# Tuning a minibinder against a ketosteroid isomerase-like protein

The residue to look at first is an arginine on a target helix, with both an alanine and a tyrosine from the starting binder resting against it. It is one of several arginines at this site on a ketosteroid isomerase-like protein from Actinomycetes. All structures and binding outcomes here are computed, not measured.

Target sequence: MLAFADKFFAVVSAGDIETLKTLYHDDVAVWHNYEEHEQNKEENLETLGSIPRRYDSFDYADARCVAIAGGFLRQHVIHASRNGKKAVIPAILRVYVDEGKVRRIEEYFDRGQLTAALT

Starting minibinder, 71 residues: SIYDKLLEAAKDPKGIKEYEELLEKLVKAPGAKDPDDVQQKLLYIVGQAPGKIAGKLYDLSQAAVEKIKNQ

The two are predicted to dock like this:
């Protein structure tokens, strides 16, 4: 489980959308604490694929991961930059994994803080 | 304000066309505009948008700022 978690976020961090497609179930759902609706596979791949355009840098640091029943919990710190401004935003994720693929992600972070730091 | 209308249009994919039209109005509006101020306000709005359209809104917003810089 922990090796899968490390691989998953390394793939996300690299912007490797093609590999990421293979790590998701077809019916994956991605929920964020700041959005009213869940993203499906295509929508989430678009969201993650646009990160290199919207930021000068976007990295995960200080990862702590615990295996749980049906997946893992991960805490990390988002380090993002744009136009000479920097954001340092803690995040926590519950990731549901079955049959070696991600079924669901629940991600919590302060999007308002991220946006304010970069504008 | 036009920025309030842009923020409302940025809330879902159905608003992308209206967002683009509002940006055209912003670019064409008479009077001097500070491109850095416009960029800061537009990037704030993009940061509040759903992730699935954030890339498109970012592209449209940066194109508008570039037009203002060239005025």

Each step makes one or more swaps in the template, meaning the best design so far.

## Step 1: Q39->Y and G55->E

Binder Q39, in helix 3, only grazes target N83, while G55, in helix 4, brushes target S50, R53 and R54. Predicted binding strength for the double swap is far lower than for the template.

The variant has no reliable pose to inspect. Glutamate may not fit where glycine lies against the target helix, but the two swaps can't be judged separately.

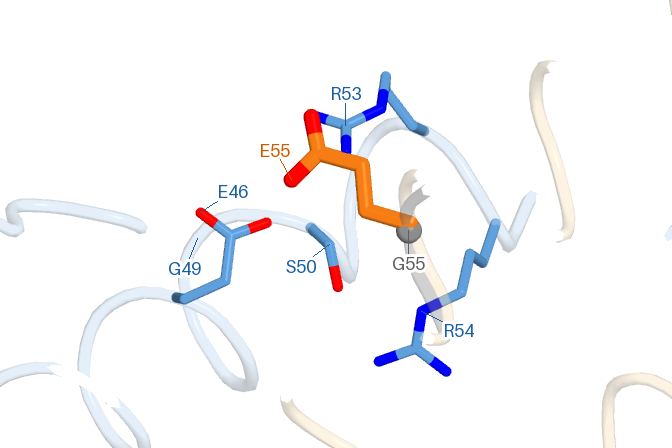
G55->E laid onto the template's pose near target S50, R53 and R54, with the old side chain in gray, the new one in orange and target residues in blue. Dashes in these pictures mark polar contacts in a single prediction; only those that persist from model to model count as bonds in the text.

## Step 2: Q40->L

Binder Q40, in helix 3, rests against target T119. The swap leaves a weaker predicted binder, so glutamine stays.

The variant's placement is uncertain. Leucine is similar in size but its side chain can't hydrogen-bond, which may matter beside this polar end of the target chain.

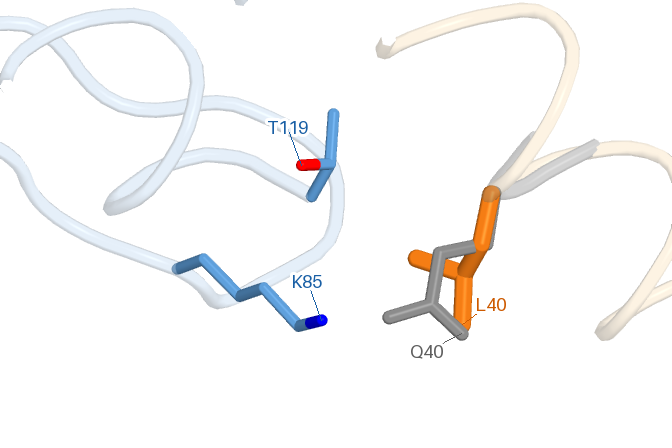
Q40->L overlaid on the template's pose, with target K85 and T119.

## Step 3: A54->Q

Binder A54, in helix 4, sits against target R54. For this variant, modelled affinity declines sharply.

No dependable pose emerges. A plausible reading is that alanine lets the helix approach closely and a longer side chain gets in the way.

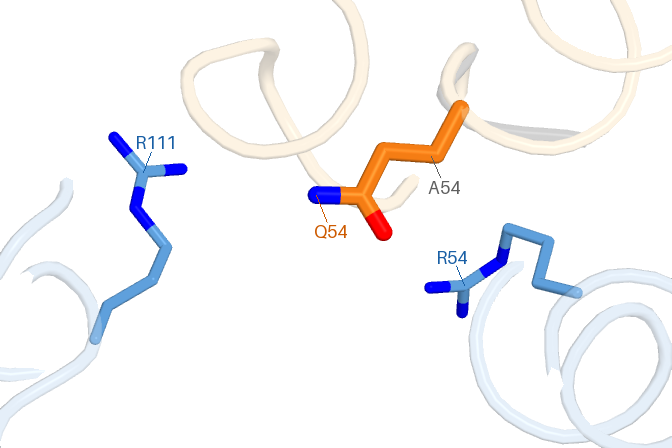
A54->Q superimposed on the template's pose, with target R54 and R111.

## Step 4: L43->E

Binder L43, in helix 3, leans on R82 in a target strand. The swap gives a large predicted affinity gain, and this variant becomes the template.

The new glutamate still lies against target R82, now forms a salt bridge with it, and hydrogen-bonds to target N83. It probably suits both parts of the arginine, with its methylenes meeting the aliphatic stem and its carboxylate pairing with the charged tip.

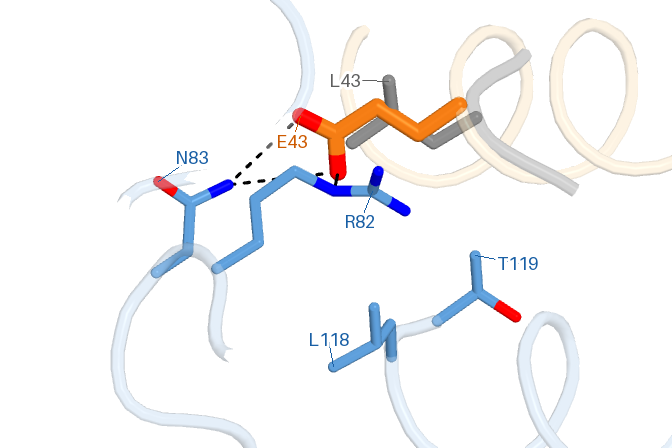
L43->E with target R82, N83, L118 and T119.

## Step 5: Q48->E

Binder Q48, at the end of helix 3, hydrogen-bonds through its backbone to target R111. Computed binding strength for Q48->E is far below the template's.

The backbone bond survives and no salt bridge appears, so the contacts don't explain the loss. One possibility is that a negative charge is unfavorable at the helix's C-terminal end.

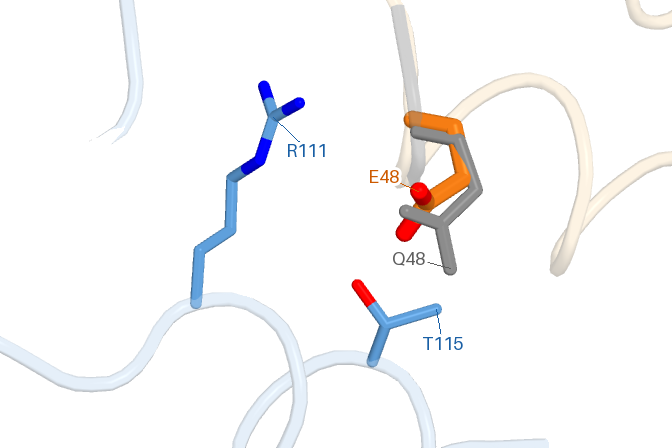
Q48->E beside target R111 and T115.

## Step 6: Y58->D

Binder Y58, in helix 4, lies across target R53 and R54. Y58->D leaves the binder much weaker in the prediction.

Aspartate keeps contact with target R54 and gains a salt bridge to target R82, but no longer meets target R53. The new charge pair apparently can't replace the broad surface that an aromatic ring offers arginines.

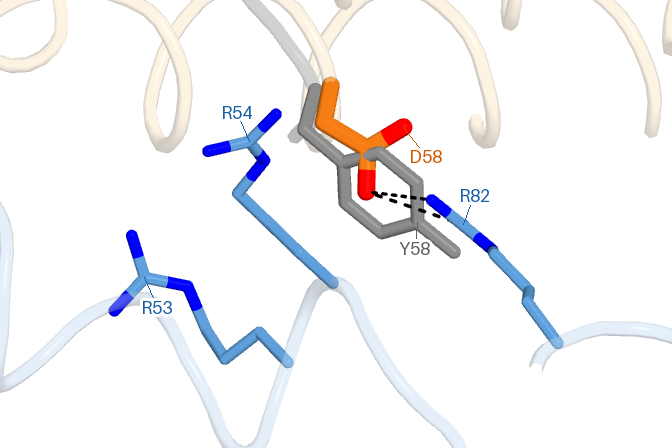
Y58->D among target R53, R54 and R82.

## Step 7: Q40->M and E43->Q

Binder Q40 touches target T119, and binder E43 has its packing and salt bridge with target R82 plus a hydrogen bond to target N83. For this variant, expected affinity falls steeply.

There is no trustworthy pose. Neutral glutamine can't form the salt bridge, and methionine removes the amide at binder position 40, so either swap could contribute.

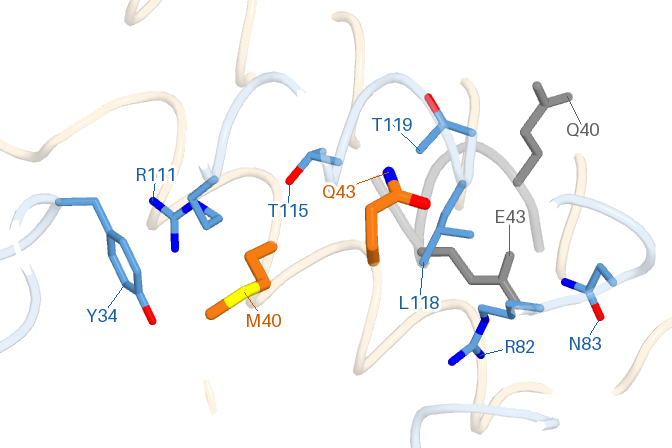
Q40->M and E43->Q, with target residues including R82, N83 and T119.

## Step 8: Y44->G and V46->W

In binder helix 3, Y44 covers target T115 and T119, while V46 has no consistent contact with the target. The pair gives a large predicted affinity loss.

Tryptophan reaches target R54 and R82, but glycine hardly meets the two threonines. Lost packing and a less stable helix are plausible causes, though the bulky tryptophan could carry its own cost.

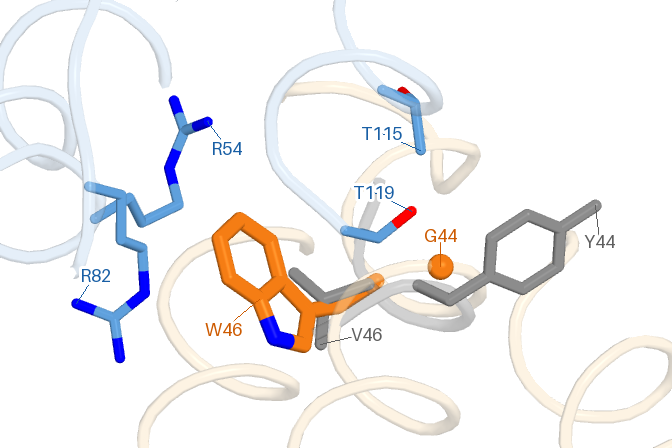
Y44->G and V46->W with target R54, R82, T115 and T119.

## Step 9: K52->P

Binder K52, near the start of helix 4, contacts target E43 and forms a salt bridge with it, and its backbone hydrogen-bonds to target T47. Modelled binding strength for K52->P is higher than for the template, so proline is carried forward alongside L43->E.

Proline gives up both polar interactions and nestles against target Q39 and E43, while binder Y58 picks up contact with target R82. Proline is often comfortable in a helix's first turn, and its rigidity may hold this segment in a shape that fits.

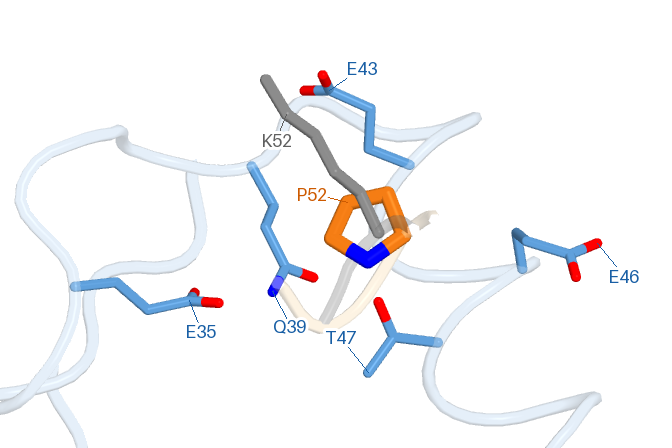
K52->P with target E35, Q39, E43, E46 and T47.

## Step 10: P50->T

Binder P50, in the loop between helices 3 and 4, makes only glancing contact with target E35. The swap is predicted to leave a weaker binder.

Threonine hydrogen-bonds to target E35, binder P13 meets target H37, and binder Q48 engages target T115. However, binder E43 loses its packing and salt bridge with target R82, and binder Q40 loses a hydrogen bond to the backbone of target T119. The altered loop may shift the binder, trading valuable contacts for lesser ones.

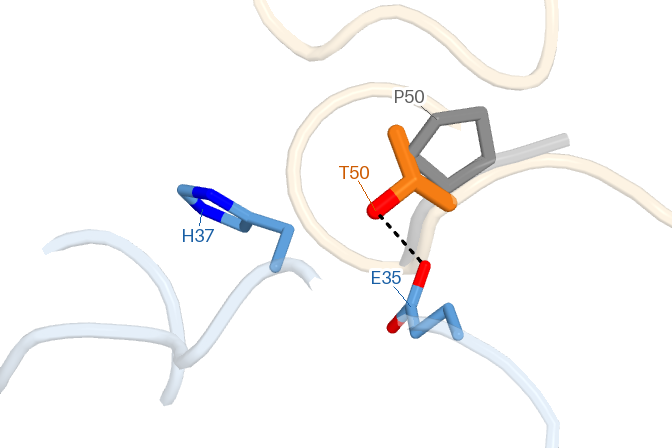
P50->T near target E35 and H37.

## Step 11: G51->K and Y58->K

Binder G51 opens helix 4 with backbone hydrogen bonds to target E35 and T47, and Y58 rests on target R53, R54 and R82. For the double swap, computed affinity drops heavily.

The variant can't be placed with confidence. One lysine may crowd the close backbone approach, and the other brings positive charge toward three arginines. Their separate effects are unknown.

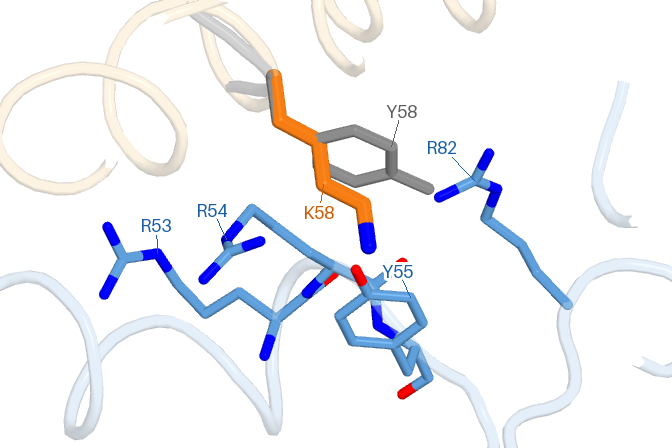
Y58->K laid onto the template's pose, with target R53, R54, Y55 and R82.

## Step 12: D59->L

Binder D59, in helix 4, forms a salt bridge with target R53. The swap brings a large loss in predicted affinity.

No convincing pose results. Leucine can't pair with the arginine's charge, which suggests that this salt bridge helps anchor helix 4.

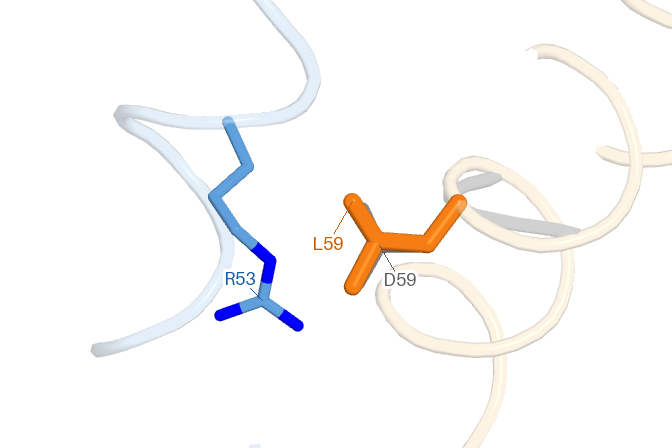
D59->L overlaid on the template's pose beside target R53.

## Step 13: A54->I

Binder A54 presents just a methyl group to target R54. Expected binding strength for A54->I is much lower than for the template.

Isoleucine still touches that arginine, but binder Y58 trades its packing against target R82 for hydrogen bonds to R82 and the backbone of target R53. Taken with the glutamine in step 3, this suggests that extra bulk here disturbs the fit, whether polar or hydrophobic.

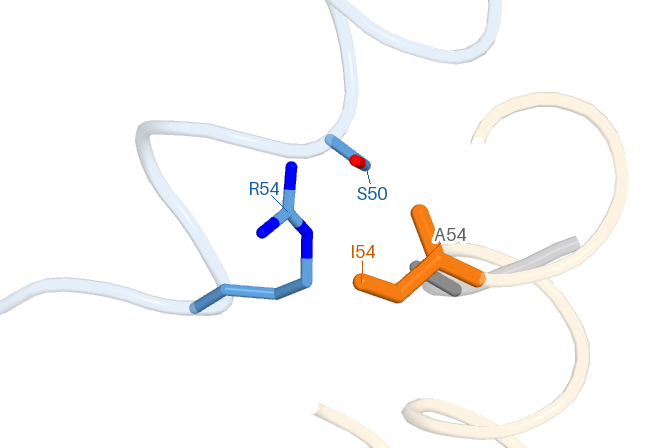
A54->I with target S50 and R54.

## Step 14: Y58->A

The ring of binder Y58 spans target R53, R54 and R82. Y58->A leaves a weaker binder in the model.

Alanine only skims target R53 and R54. It is an excellent helix former, so the missing contact surface is a likelier cause than damage to the helix.

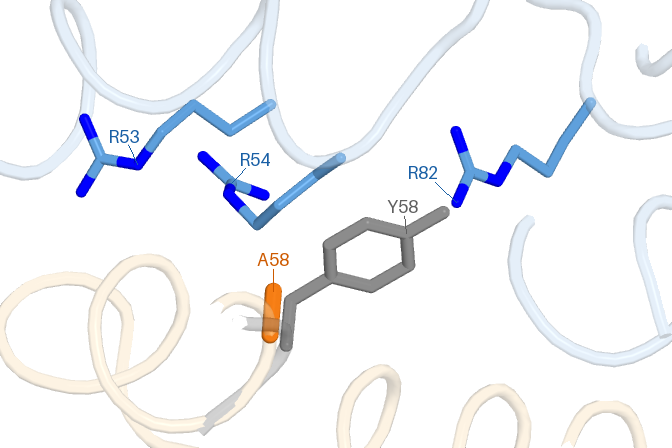
Y58->A facing target R53, R54 and R82.

## Step 15: Y58->S

This swap puts a small polar residue where binder Y58 meets the same three target arginines. For the serine variant, predicted affinity declines.

Serine scarcely reaches any of them, and binder E43 stops packing against target R82. A hydroxyl without the ring seems to be a poor substitute.

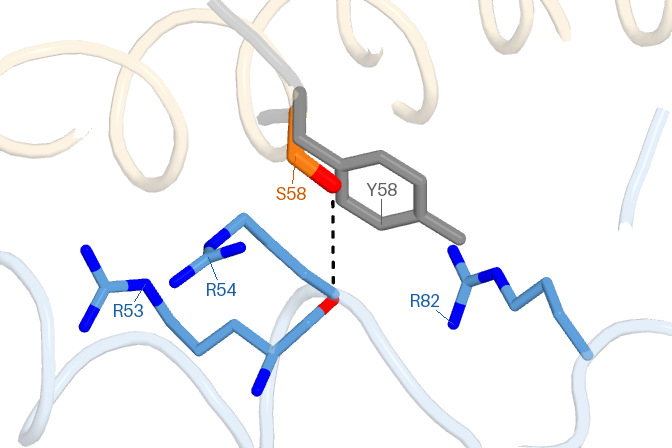
Y58->S alongside target R53, R54 and R82.

## Step 16: Q48->N and Y58->F

Binder Q48 makes its backbone hydrogen bond to target R111, and Y58 lies against target R53, R54 and R82. The pair gives a predicted affinity gain, and both swaps are kept.

Asparagine retains the backbone bond and phenylalanine retains all three arginine contacts, while binder Y44 loses its packing with target T115. These contacts don't explain the gain, and neither swap can take the credit alone. The hydroxyl of binder Y58 does appear dispensable in this combination.

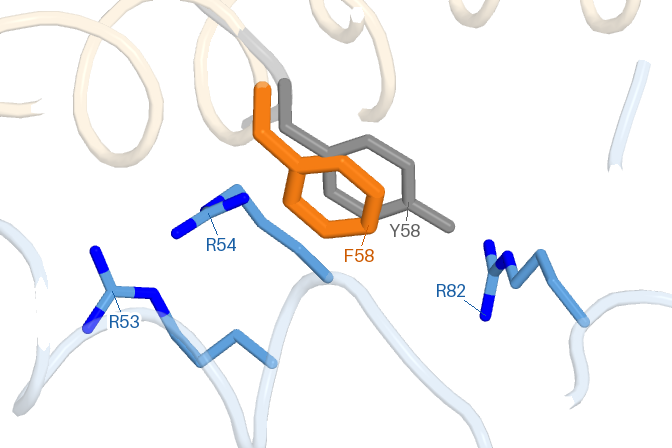
Y58->F with target R53, R54 and R82.

## What this target wants from a binder

The best design carries L43->E, Q48->N, K52->P and Y58->F, and is predicted to bind far better than the starting one.

Final sequence: SIYDKLLEAAKDPKGIKEYEELLEKLVKAPGAKDPDDVQQKLEYIVGNAPGPIAGKLFDLSQAAVEKIKNQ

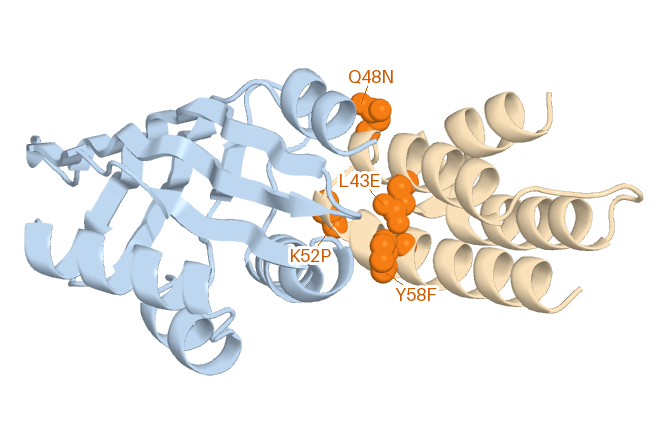
The final complex, with the target in pale blue, the binder in pale orange and side chains that differ from the start as orange spheres.

The predictions favor meeting the target's arginines with well-placed acids and an aromatic ring. That means glutamate at binder position 43 for target R82 and N83, aspartate at 59 for target R53, and a ring at 58 across target R53, R54 and R82. Phenylalanine there, together with asparagine at binder position 48, is the best combination tried.

They also favor a compact turn between the helices. Binder residues 47 to 49 offer their backbone to target R111, and binder G51 does the same for target E35 and T47. Proline is preferred at binder positions 50 and 52, and alanine at 54. Binder Q40 and Y44 cover target T119, although Y44, like G51, is changed only as part of a pair.

The predictions disfavor bulk at binder position 54, leucine at 40 or 59, and losing the ring at 58. They also argue against adding an acid simply because an arginine is close: glutamate at 48 and aspartate at 58 both sharply lower modelled affinity, the latter despite a new salt bridge.